# Mutating a nanobody against indolepyruvate oxidoreductase subunit beta

The target is indolepyruvate oxidoreductase subunit beta: MKKPKEFNIVAIGTGGQGILTLTFIIAEAALRQGYDVKTSELHGLAQRGGSVSCHIRFGKKIYSPIVRESEANLIIALEPLEALRACYYGSKENGTVILFNTFPIVPLSVSILKESYPSLEKIENVLKEFSLKVIPINATEIAKKELGKGVFANVFMLGYAFGLNLIPIEKKNLEEGIKEVVKEKYLESNLRAFELGVEKAKS

The starting binder is a nanobody, numbered sequentially along its chain: QVQLQESGGGLVEAGGSLRLSCLGSGLVSRITETGWFRQAPGKEREFVASILFLLDITNYADSVKGRFTISRDNAKNTVYLQMSSLKPEDTAVYYCAGFLRSFETVWGQGTQVTVSS

Predicted complex (target, then binder):
């Protein structure tokens, strides 16, 4: 596999969606593949909805854990509005791909009718201004249907990204990253979620 | 560097109206979302309203829904909080917060709103 000089990922979602778990899996996998790796974790205010953003950078030599604006190669968003908060890290010029889960998480403390939450089409059109390609997928519904719980959407999205050739990390190393990071109790379900994502990318 | 300044606070009778302004200066293009928060004496600061600048998506606390409206004027780098049907329990210092693309938060100095019964 060809080693890039640098590959920049921004992962974003809300608390409880497993953004940190996803980040640790990718970082472990990149280390196993012989990359230098740096990560950072950024949290929004809890009163604002609890945004969690992680930056993962890997390659031959990484000097900072922070992805600069416009420099993400891949943005993985586990919630549609959260994608809008991270899109500034992408650009068409740098070939950014935005992969986003289309299942919305509406805060209980906010009276959001469907008419006040923007349509996926409107969100997608904005994201296209910050990327070469925008790829929607309802990872949460697929995980609920096939695995019984939507919580596996994060690892499903990783498998989907791999199957679309969006991450320059070998499948084996991603699987070993899952094994290293995920608790034994949930390991089988997460490996199945990953494989389901790979399978879905081929459909 | 980003700075925020609130204005428009004051004393108002219950049932009245007041319009708060949050003026941004400096590197205002880095702000992606602005929120209003309030803090009454002896209480924790609480969320009031927010507007996400991409698509102007608004959120409100249940306690202010239907009475408060958040809006912005890009040309003036200003976010407004229109408060109507004010109640004594709305008495607080109101702060605007700018949420930057970097996930950093910038706070204004606050403006006092006092609602008399």
């Amino acid at each position: 596999m060809k080693k890039p000089k640098e590959f920049n990922i921004v992962a974003i979602g809300t608390g409880g969606q497993g953004i940190l778990t996803l980040t640790f899996i990718i970082a472990e996998a990149a280390l196993r593949q012989g990359y230098d790796v740096k990560t950072s974790e950024l949290h929004g205010l809890a009163q604002r909805g609890g945004s969690v953003s992680c930056h993962i950078r890997f390659g031959k030599k990484i000097y900072s854990p922070i992805v600069r604006e416009s420099e993400a190669n891949l943005i993985i968003a586990l919630e549609p509005l959260e994608a809008l908060r991270a899109c500034y890290y992408g650009s068409k010029e740098n070939g950014t791909v935005i992969l986003f889960n289309t299942f919305p998480i509406v805060p209980l403390s906010v009276s959001i009718l469907k008419e006040s939450y923007p349509s996926l089409e409107k969100i997608e059109n904005v994201l296209k201004e910050f990327s070469l390609k925008v790829i929607p997928i309802n990872a949460t519904e697929i995980a609920k249907k096939e695995l019984g719980k939507g919580v596996f959407a994060n690892v499903f999205m990783l498998g989907y990204a791999f199957g679309l050739n969006l991450i320059p990390i070998e499948k084996k190393n991603l699987e070993e990253g899952i094994k290293e990071v995920v608790k034994e109790k949930y390991l089988e379900s997460n490996l199945r979620a990953f494989e389901l994502g790979v399978e879905k990318a081929k459909s | 560097q980003v700075q925020l300044q609130e204005s428009g606070g004051g004393l108002v009778e219950a049932g009245g109206s007041l319009r708060l302004s949050c003026l941004g200066s400096g590197l205002v293009s880095r702000i992606t979302e602005t929120g209003w928060f309030r803090q009454a004496p002896g209480k924790e600061r609480e969320f009031v309203a927010s507007i996400l600048f991409l698509l102007d998506i608004t959120n409100y606390a249940d306690s202010v829904k239907g009475r408060f409206t958040i809006s912005r004027d890009n040309a003036k780098n200003t976010v407004y909080l229109q408060m109507s049907s004010l109640k004594p329990e709305d008495t607080a210092v109101y702060y605007c917060a700018g949420f930057l693309r970097s996930f950093e938060t910038v706070w204004g100095q606050g403006t006092q709103v006092t609602v008399s019964s």

All structures and outcomes here are computed predictions, plausible but untested by experiment.

## The three loops and their target partners

Do Glu33→Arg and Ile57→Thr loosen the binder's hold? In the starting design, the current lead, Glu33 forms salt bridges with target Arg48 and Arg85, while Ile57 touches target Leu81 and Pro118.

Yes, the predicted hold is far weaker, with no reliable binding position. Arginine probably repels the target arginines, and threonine offers less hydrophobic surface, but their effects cannot be separated.

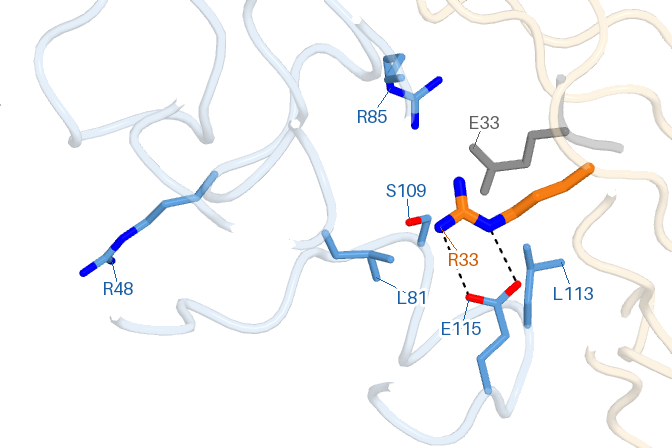
Glu33→Arg near target Arg48 and Arg85, with the old side chain gray, the new one orange and target residues blue. Here and below, any dashes link polar atoms that lie close in one sampled model; the text follows the consensus of the predictions, so the two can differ.

Would Thr105→Pro make the binder better? This CDR3 threonine only grazes target Leu45.

Probably not; it looks worse. Proline makes no consistent contact, and binder Lys65 leaves target Val110. With so little direct contact at stake, the cost may come from constraining the loop's backbone.

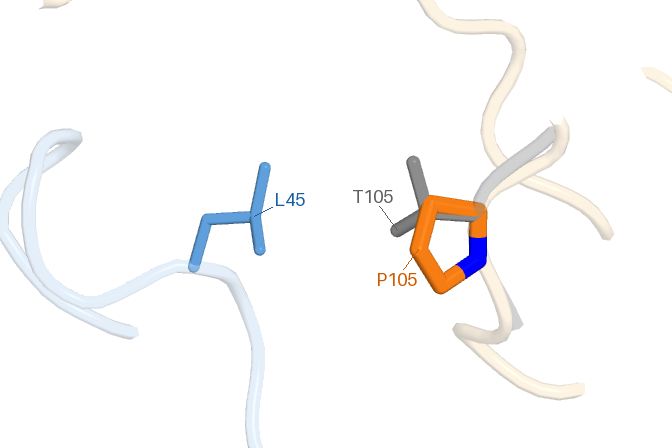
Thr105→Pro beside target Leu45.

What happens to binding with Leu55→Phe and Phe103→Asp? Leu55 in CDR2 rests against target Pro118, Lys122, Ile123 and Val126, and Phe103 in CDR3 against the target's strand residues Ile12, Leu42 and Ser53.

Predicted binding falls sharply, and the mutant has no convincing placement. Aspartate brings charge to a largely hydrophobic patch, while phenylalanine may crowd the helix beside position 55.

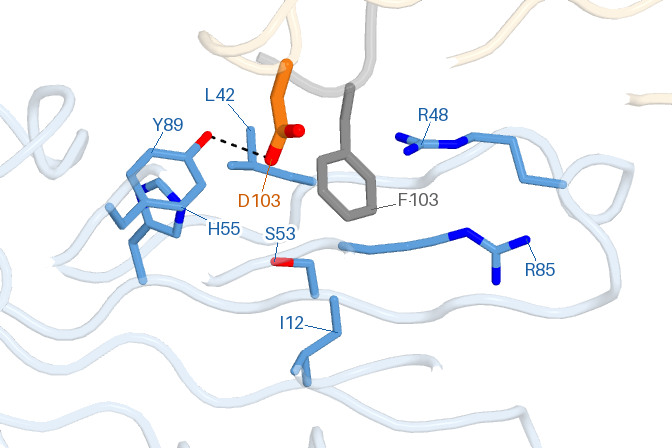
Phe103→Asp among target Ile12, Leu42 and Ser53.

Do Leu52→Gln, Leu54→Ala and Ser102→Met weaken the hold? Both CDR2 leucines touch target Leu84, and Leu54 also reaches target Tyr88 and Val126. Ser102 brushes target Leu42 and Tyr89.

Yes, the modelled hold is greatly reduced, and the binder's position becomes uncertain. Taking two leucines off the target's hydrophobic helical face is a likely cause, though methionine could contribute.

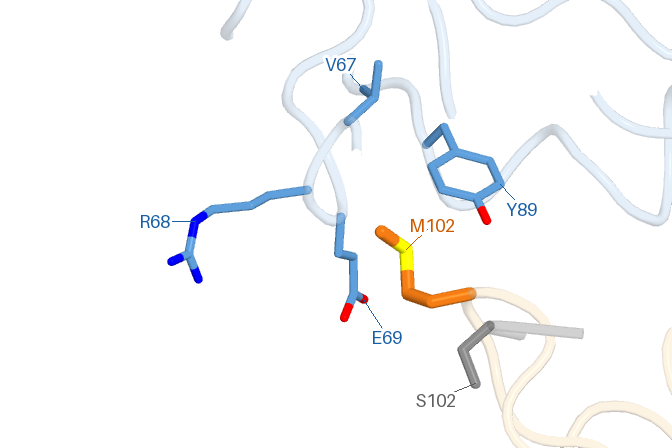
Ser102→Met near target Val67, Glu69 and Tyr89.

Would Leu52→Met, Leu55→Met and Arg101→His improve the binder? The leucines meet target Leu84 and the patch around target Ile123, respectively. Arg101 in CDR3 pairs with target Glu69, touches Tyr88 and hydrogen-bonds to the backbone of Tyr89.

Probably not; it looks about the same, so the current lead stays. Both methionines keep the old contacts, with Met52 adding target Arg85 and Met55 adding target Leu84. His101 loses the salt bridge but retains the backbone bond. Preserving hydrophobic character seems to be tolerated in CDR2.

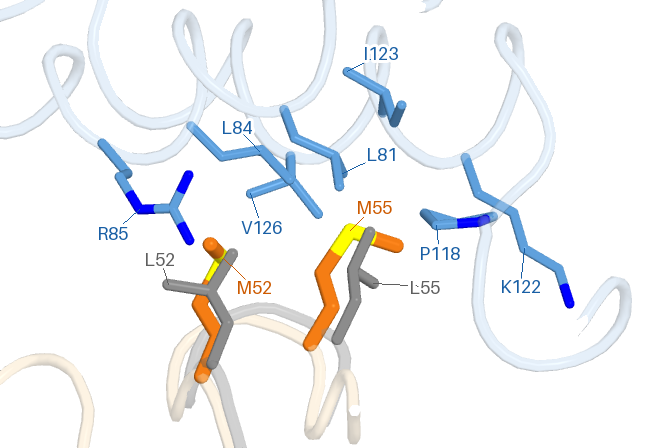
Leu55→Met and Leu52→Met with target Leu84, Arg85, Pro118 and Ile123.

How does binding respond to Glu33→Trp, Leu54→Asp and Phe103→Gln? Glu33 pairs with the two target arginines, Leu54 lies on the helical face, and Phe103 covers the strand patch.

Binding is predicted to drop steeply, and no dependable complex emerges. Losing salt bridges while making two hydrophobic contacts polar is probably too much at once.

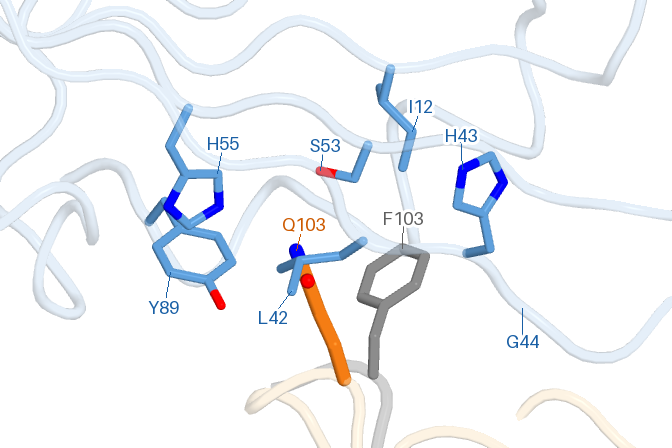
Phe103→Gln, with the mutant laid onto the earlier design's pose, near target Ile12, Leu42 and Ser53.

## Around the target's arginines and helical face

Does Asn59→Glu reduce the hold? Asn59, at the end of CDR2, touches Val110 in a target loop.

No, the predicted hold is essentially unaffected, and the mutation is not kept. Glu59 retains that contact and forms salt bridges with target Arg48 and Arg85, while binder Lys65 loses target Val110. The cost of stripping water from the charges may cancel the gain from pairing them.

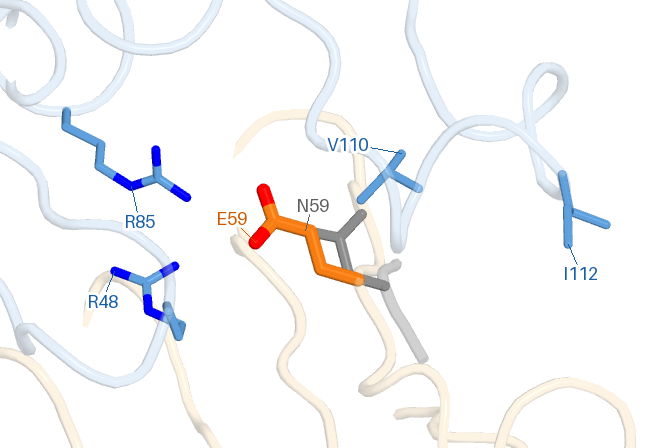
Asn59→Glu with target Arg48, Arg85 and Val110.

Would Arg30→Lys, Leu54→Glu and Phe103→Tyr make a better binder? Arg30 in CDR1 just reaches target Glu69, Leu54 meets target Leu84, Tyr88 and Val126, and Phe103 sits on the strands.

Probably not; it looks far worse, with no trustworthy bound arrangement. Charge on the hydrophobic helical face is the most obvious suspect, although tyrosine's extra hydroxyl may also fit poorly.

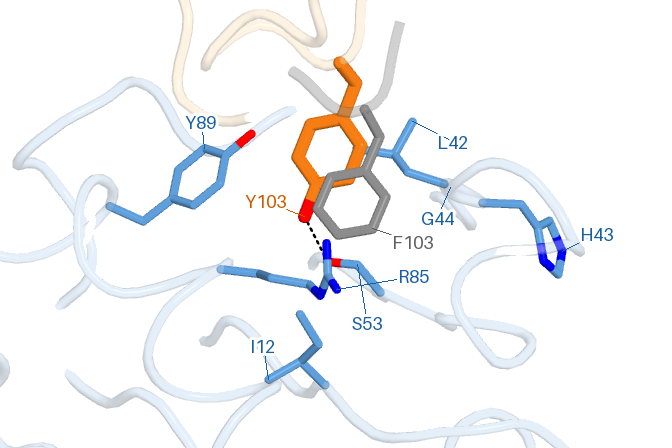
Phe103→Tyr among target Ile12, Leu42, Ser53 and Tyr89.

What do Leu52→Asp and Asn59→Tyr do to binding? The original residues touch target Leu84 and Val110, respectively.

Computed binding decreases greatly, and the binder shifts. Asp52 pairs with target Arg85, and Tyr59 meets target Ala46 and Gly50. Binder Glu33 loses its own bridge to that arginine, and binder Thr32 and Leu54 leave target Tyr88. The new contacts apparently displace more useful ones.

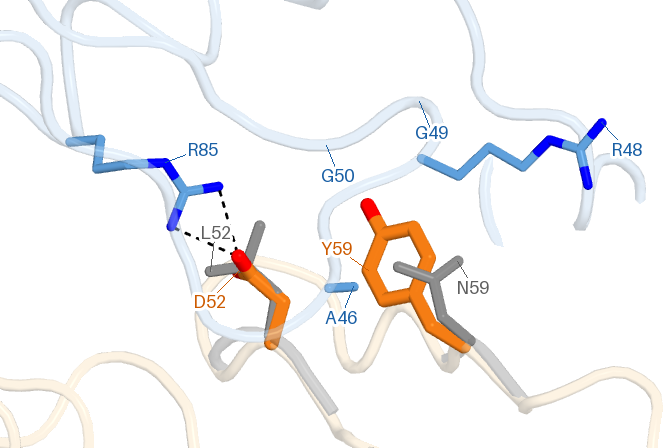
Asn59→Tyr and Leu52→Asp, with the old binder laid onto the new pose, near target Ala46, Gly50 and Arg85.

## CDR1, CDR3 and the target's strands

Do Thr32→Met and Ser102→Phe loosen the hold? Thr32 in CDR1 lies against target Tyr88, while Ser102 skims target Leu42 and Tyr89.

Yes, the expected hold is reduced. Met32 adds target Arg85, and Phe102 meets target Glu69 and Tyr89. However, binder Arg101 loses its backbone bond, Phe103 leaves target Ile12, and Asn59 leaves target Val110. The added bulk may unseat existing contacts.

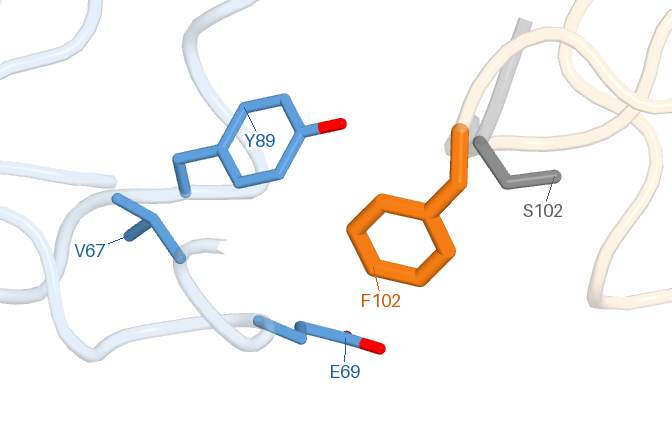
Ser102→Phe beside target Val67, Glu69 and Tyr89.

Would Thr32→Asp, Arg101→Tyr and Phe103→Gln help? Thr32 and Arg101 share target Tyr88, Arg101 also pairs with target Glu69, and Phe103 covers target Ile12, Leu42 and Ser53.

Probably not; the mutant looks worse. Asp32 bridges to target Arg48 and Arg85, Tyr101 keeps the backbone bond, and Gln103 hydrogen-bonds to target Arg48, Ser51 and Ser53. These polar gains seemingly fail to repay the lost interactions with target Glu69 and Ile12.

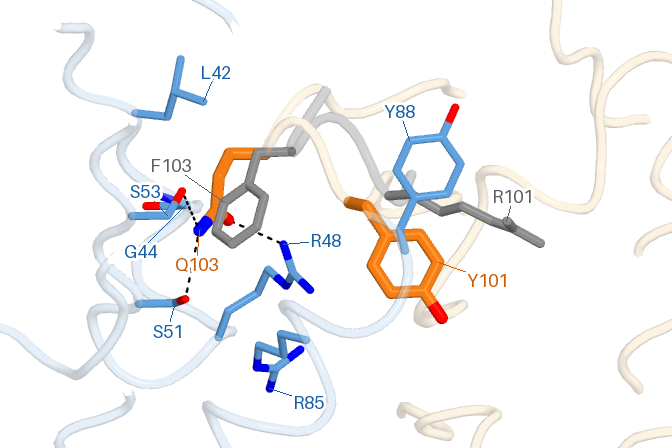
Phe103→Gln and Arg101→Tyr with target Arg48, Ser51, Ser53 and Tyr88.

What happens to binding after Arg30→Met, Phe99→Tyr and Phe103→Leu? Arg30 grazes target Glu69, Phe99 in CDR3 touches target Leu45 and Arg48, and Phe103 occupies the strand patch.

Predicted binding decreases. Met30 finds no stable partner, Tyr99 meets target Gly44 and Leu45, and Leu103 touches target Tyr89 instead of the strands. Binder Arg101 also loses its backbone bond. Hydrophobicity alone may not replace the shape and reach of Phe103.

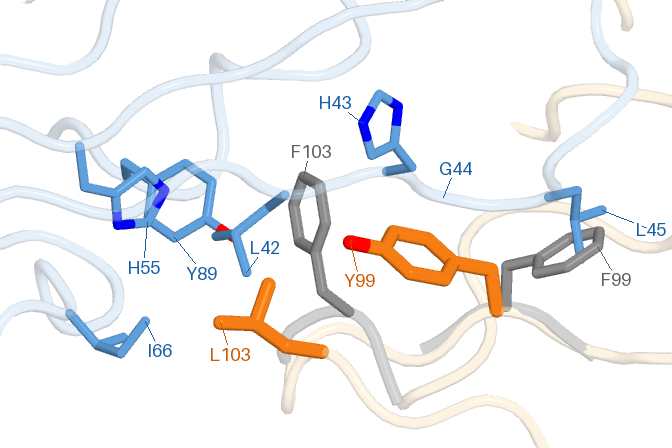
Phe103→Leu and Phe99→Tyr, with the old binder laid onto the new pose, near target Leu42, Leu45 and Tyr89.

## The target loops around Val110 and Leu45

Does Asn59→Gln weaken the hold? The asparagine's only partner is target Val110.

No, the predicted hold becomes firmer, and this mutant becomes the current lead. Gln59 touches target Val110 and Ile112. In the binder's framework, Phe47 gains target Arg48 and Val110, and Tyr60 forms a backbone-to-backbone hydrogen bond with target Ser111. Since similarly sized glutamate brings no gain, both the extra length and the neutral amide probably matter.

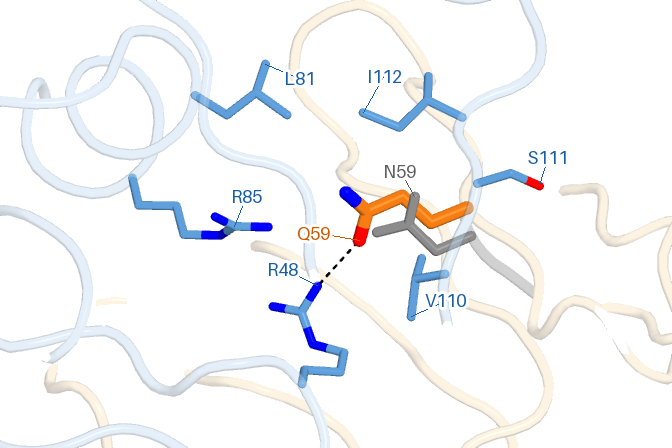
Asn59→Gln beside target Val110, Ser111 and Ile112.

Would Phe99→Leu and Ser102→Asn make the binder better? In the current lead, Phe99 rests on target Leu45, and Ser102 lightly touches target Leu42 and Tyr89.

Probably, yes, and both are carried forward. Leu99 fits against target Gly44 and Leu45, while Asn102 stays peripheral. Binder Arg30 gains a salt bridge to target Glu69 and Gln59 a hydrogen bond to target Arg85, though Glu33 loses its bridge to target Arg48. The smaller leucine may let the binder settle better, but neither mutation is tested alone.

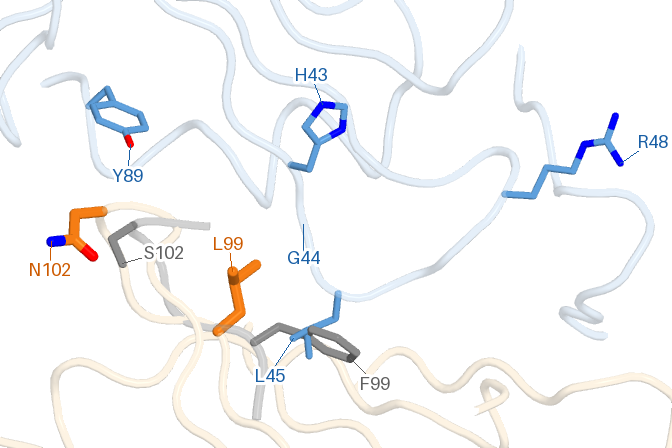
Phe99→Leu and Ser102→Asn with target Gly44, Leu45 and Tyr89.

## CDR2 along the target's helices

How does binding change with Thr32→Ile, Leu52→Ile and Thr58→Pro? Thr32 touches target Tyr88, Leu52 now meets target Leu84 and Arg85, and Thr58 brushes target Ser111 and Ile112.

Modelled binding increases, and all three join the current lead. Ile32 spans target Arg85 and Tyr88, Ile52 meets target Leu81 and Arg85, and Pro58 reaches target Ser116. Binder Arg101 recovers its bond to the backbone of target Tyr89. Closer packing and a stiffer CDR2 could both contribute.

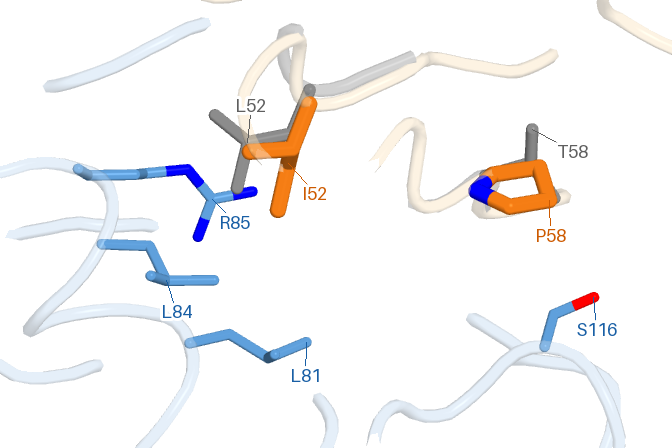
Leu52→Ile and Thr58→Pro with target Leu81, Arg85 and Ser116.

Do Leu55→Ile, Ile57→Met and Gly98→Ser reduce the hold? Leu55 contacts target Pro118, Lys122, Ile123 and Val126, Ile57 meets target Leu81 and Pro118, and Gly98 in CDR3 skims target Leu45.

Yes, the computed hold is much weaker. Met57 adds target Ile112, and Ile55 gains target Leu84 but loses Ile123 and Val126. Binder Leu54 leaves target Leu84, and Pro58 leaves target Ser116. Branching near the backbone may suit position 55 poorly, though replacing glycine could also disturb CDR3.

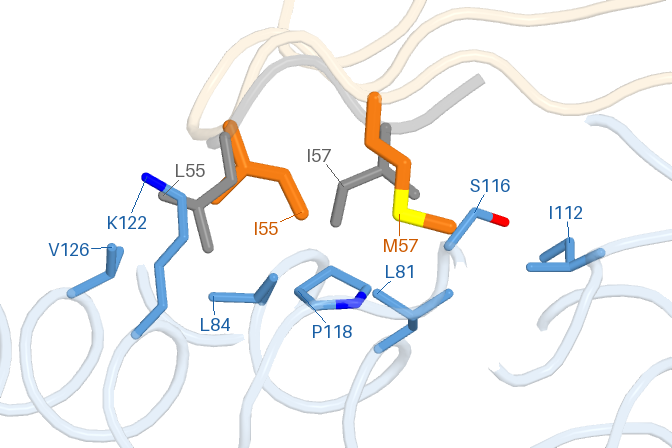
Leu55→Ile and Ile57→Met near target Leu84, Ile112, Pro118 and Val126.

## CDR3 between target Leu45 and Tyr89

Would Leu99→His and Arg101→Leu improve the binder? Leu99 lies against target Gly44 and Leu45, while Arg101 engages target Glu69, Tyr88 and the Tyr89 backbone.

Probably not; it looks worse. His99 touches target Arg48 instead, and Leu101 keeps its neighbours without the salt bridge or hydrogen bond. Binder Asp62 also loses a backbone bond with target Ser109. These losses probably outweigh the restored bridge between binder Glu33 and target Arg48.

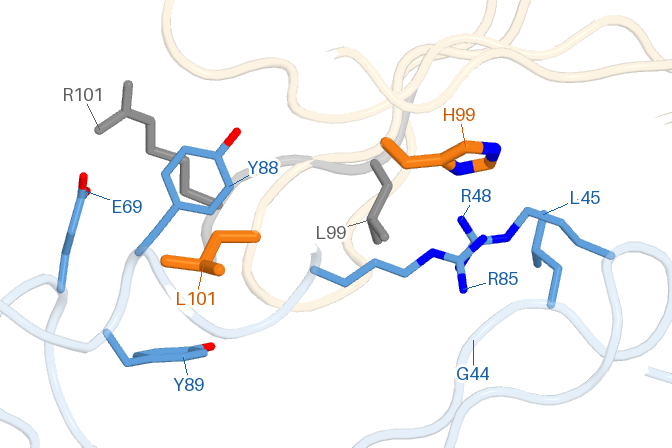
Arg101→Leu and Leu99→His with target Leu45, Arg48, Glu69 and Tyr89.

What happens to binding with Leu99→Phe and Phe103→Arg? Leu99 touches target Gly44 and Leu45, and Phe103 now nestles among target Ile12, Leu42, His43, Gly44, Ser53, Arg85 and Tyr89.

Binding is expected to decrease, so the current lead stays. Phe99 returns to target Leu45 and Arg48. Arg103 keeps only target Leu42 and adds a hydrogen bond to Ser51, while binder Arg30 loses its salt bridge. Arginine probably fills the pocket poorly, and reverting position 99 may add to the cost.

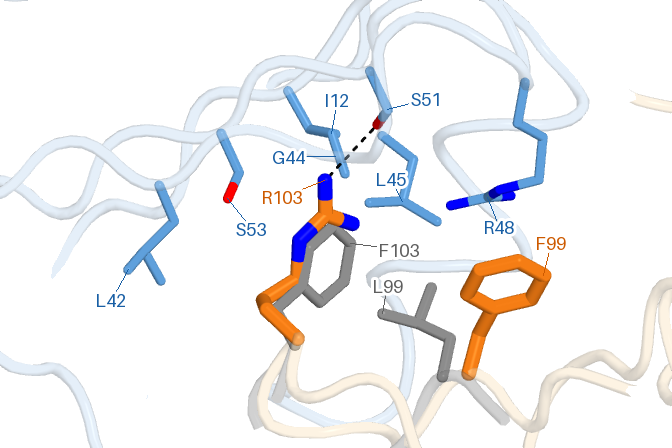
Phe103→Arg and Leu99→Phe near target Leu42, Leu45, Arg48 and Ser51.

## The interface as a whole

The best design carries Thr32→Ile, Leu52→Ile, Thr58→Pro, Asn59→Gln, Phe99→Leu and Ser102→Asn. It is predicted to be far better than the start, with a confidently modelled interface.

Its sequence is: QVQLQESGGGLVEAGGSLRLSCLGSGLVSRIIETGWFRQAPGKEREFVASIIFLLDIPQYADSVKGRFTISRDNAKNTVYLQMSSLKPEDTAVYYCAGLLRNFETVWGQGTQVTVSS

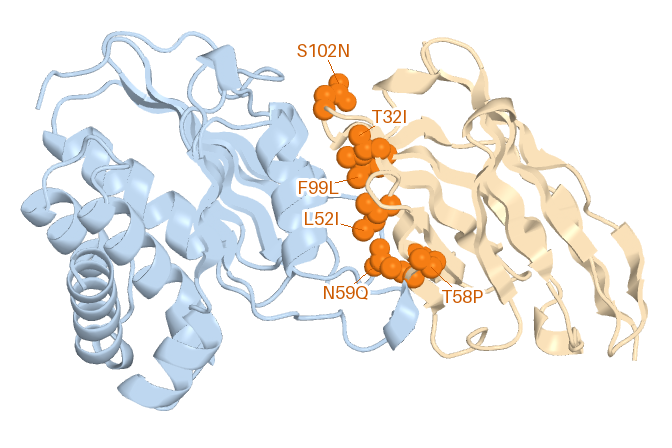
The whole final complex, with the target pale blue, the binder pale orange and side chains that differ from the start as orange spheres.

The predictions favor a hydrophobic surface against the target's helices, supplied by binder Ile32, Ile52, Leu54, Leu55, Ile57 and Pro58. In CDR3, they favor leucine at 99 against target Gly44 and Leu45, and phenylalanine at 103 in the pocket by the strands. Every mutant that replaces Leu54 or Phe103 fares worse, although each carries other mutations too.

Around this core, the favored design pairs binder Glu33 with target Arg85, and binder Arg30 and Arg101 with target Glu69. Neutral glutamine at 59, the only gain traced to a single mutation, lies along the target's Val110 loop, where binder Tyr60 and Asp62 add backbone hydrogen bonds.

The predictions argue against small or polar replacements at binder positions 52 and 54, charge at 103, arginine at 33 and proline at 105, and more tentatively against isoleucine at 55 and bulk at 102. They give no reason to trade well-fitted hydrophobic contacts for extra salt bridges or hydrogen bonds.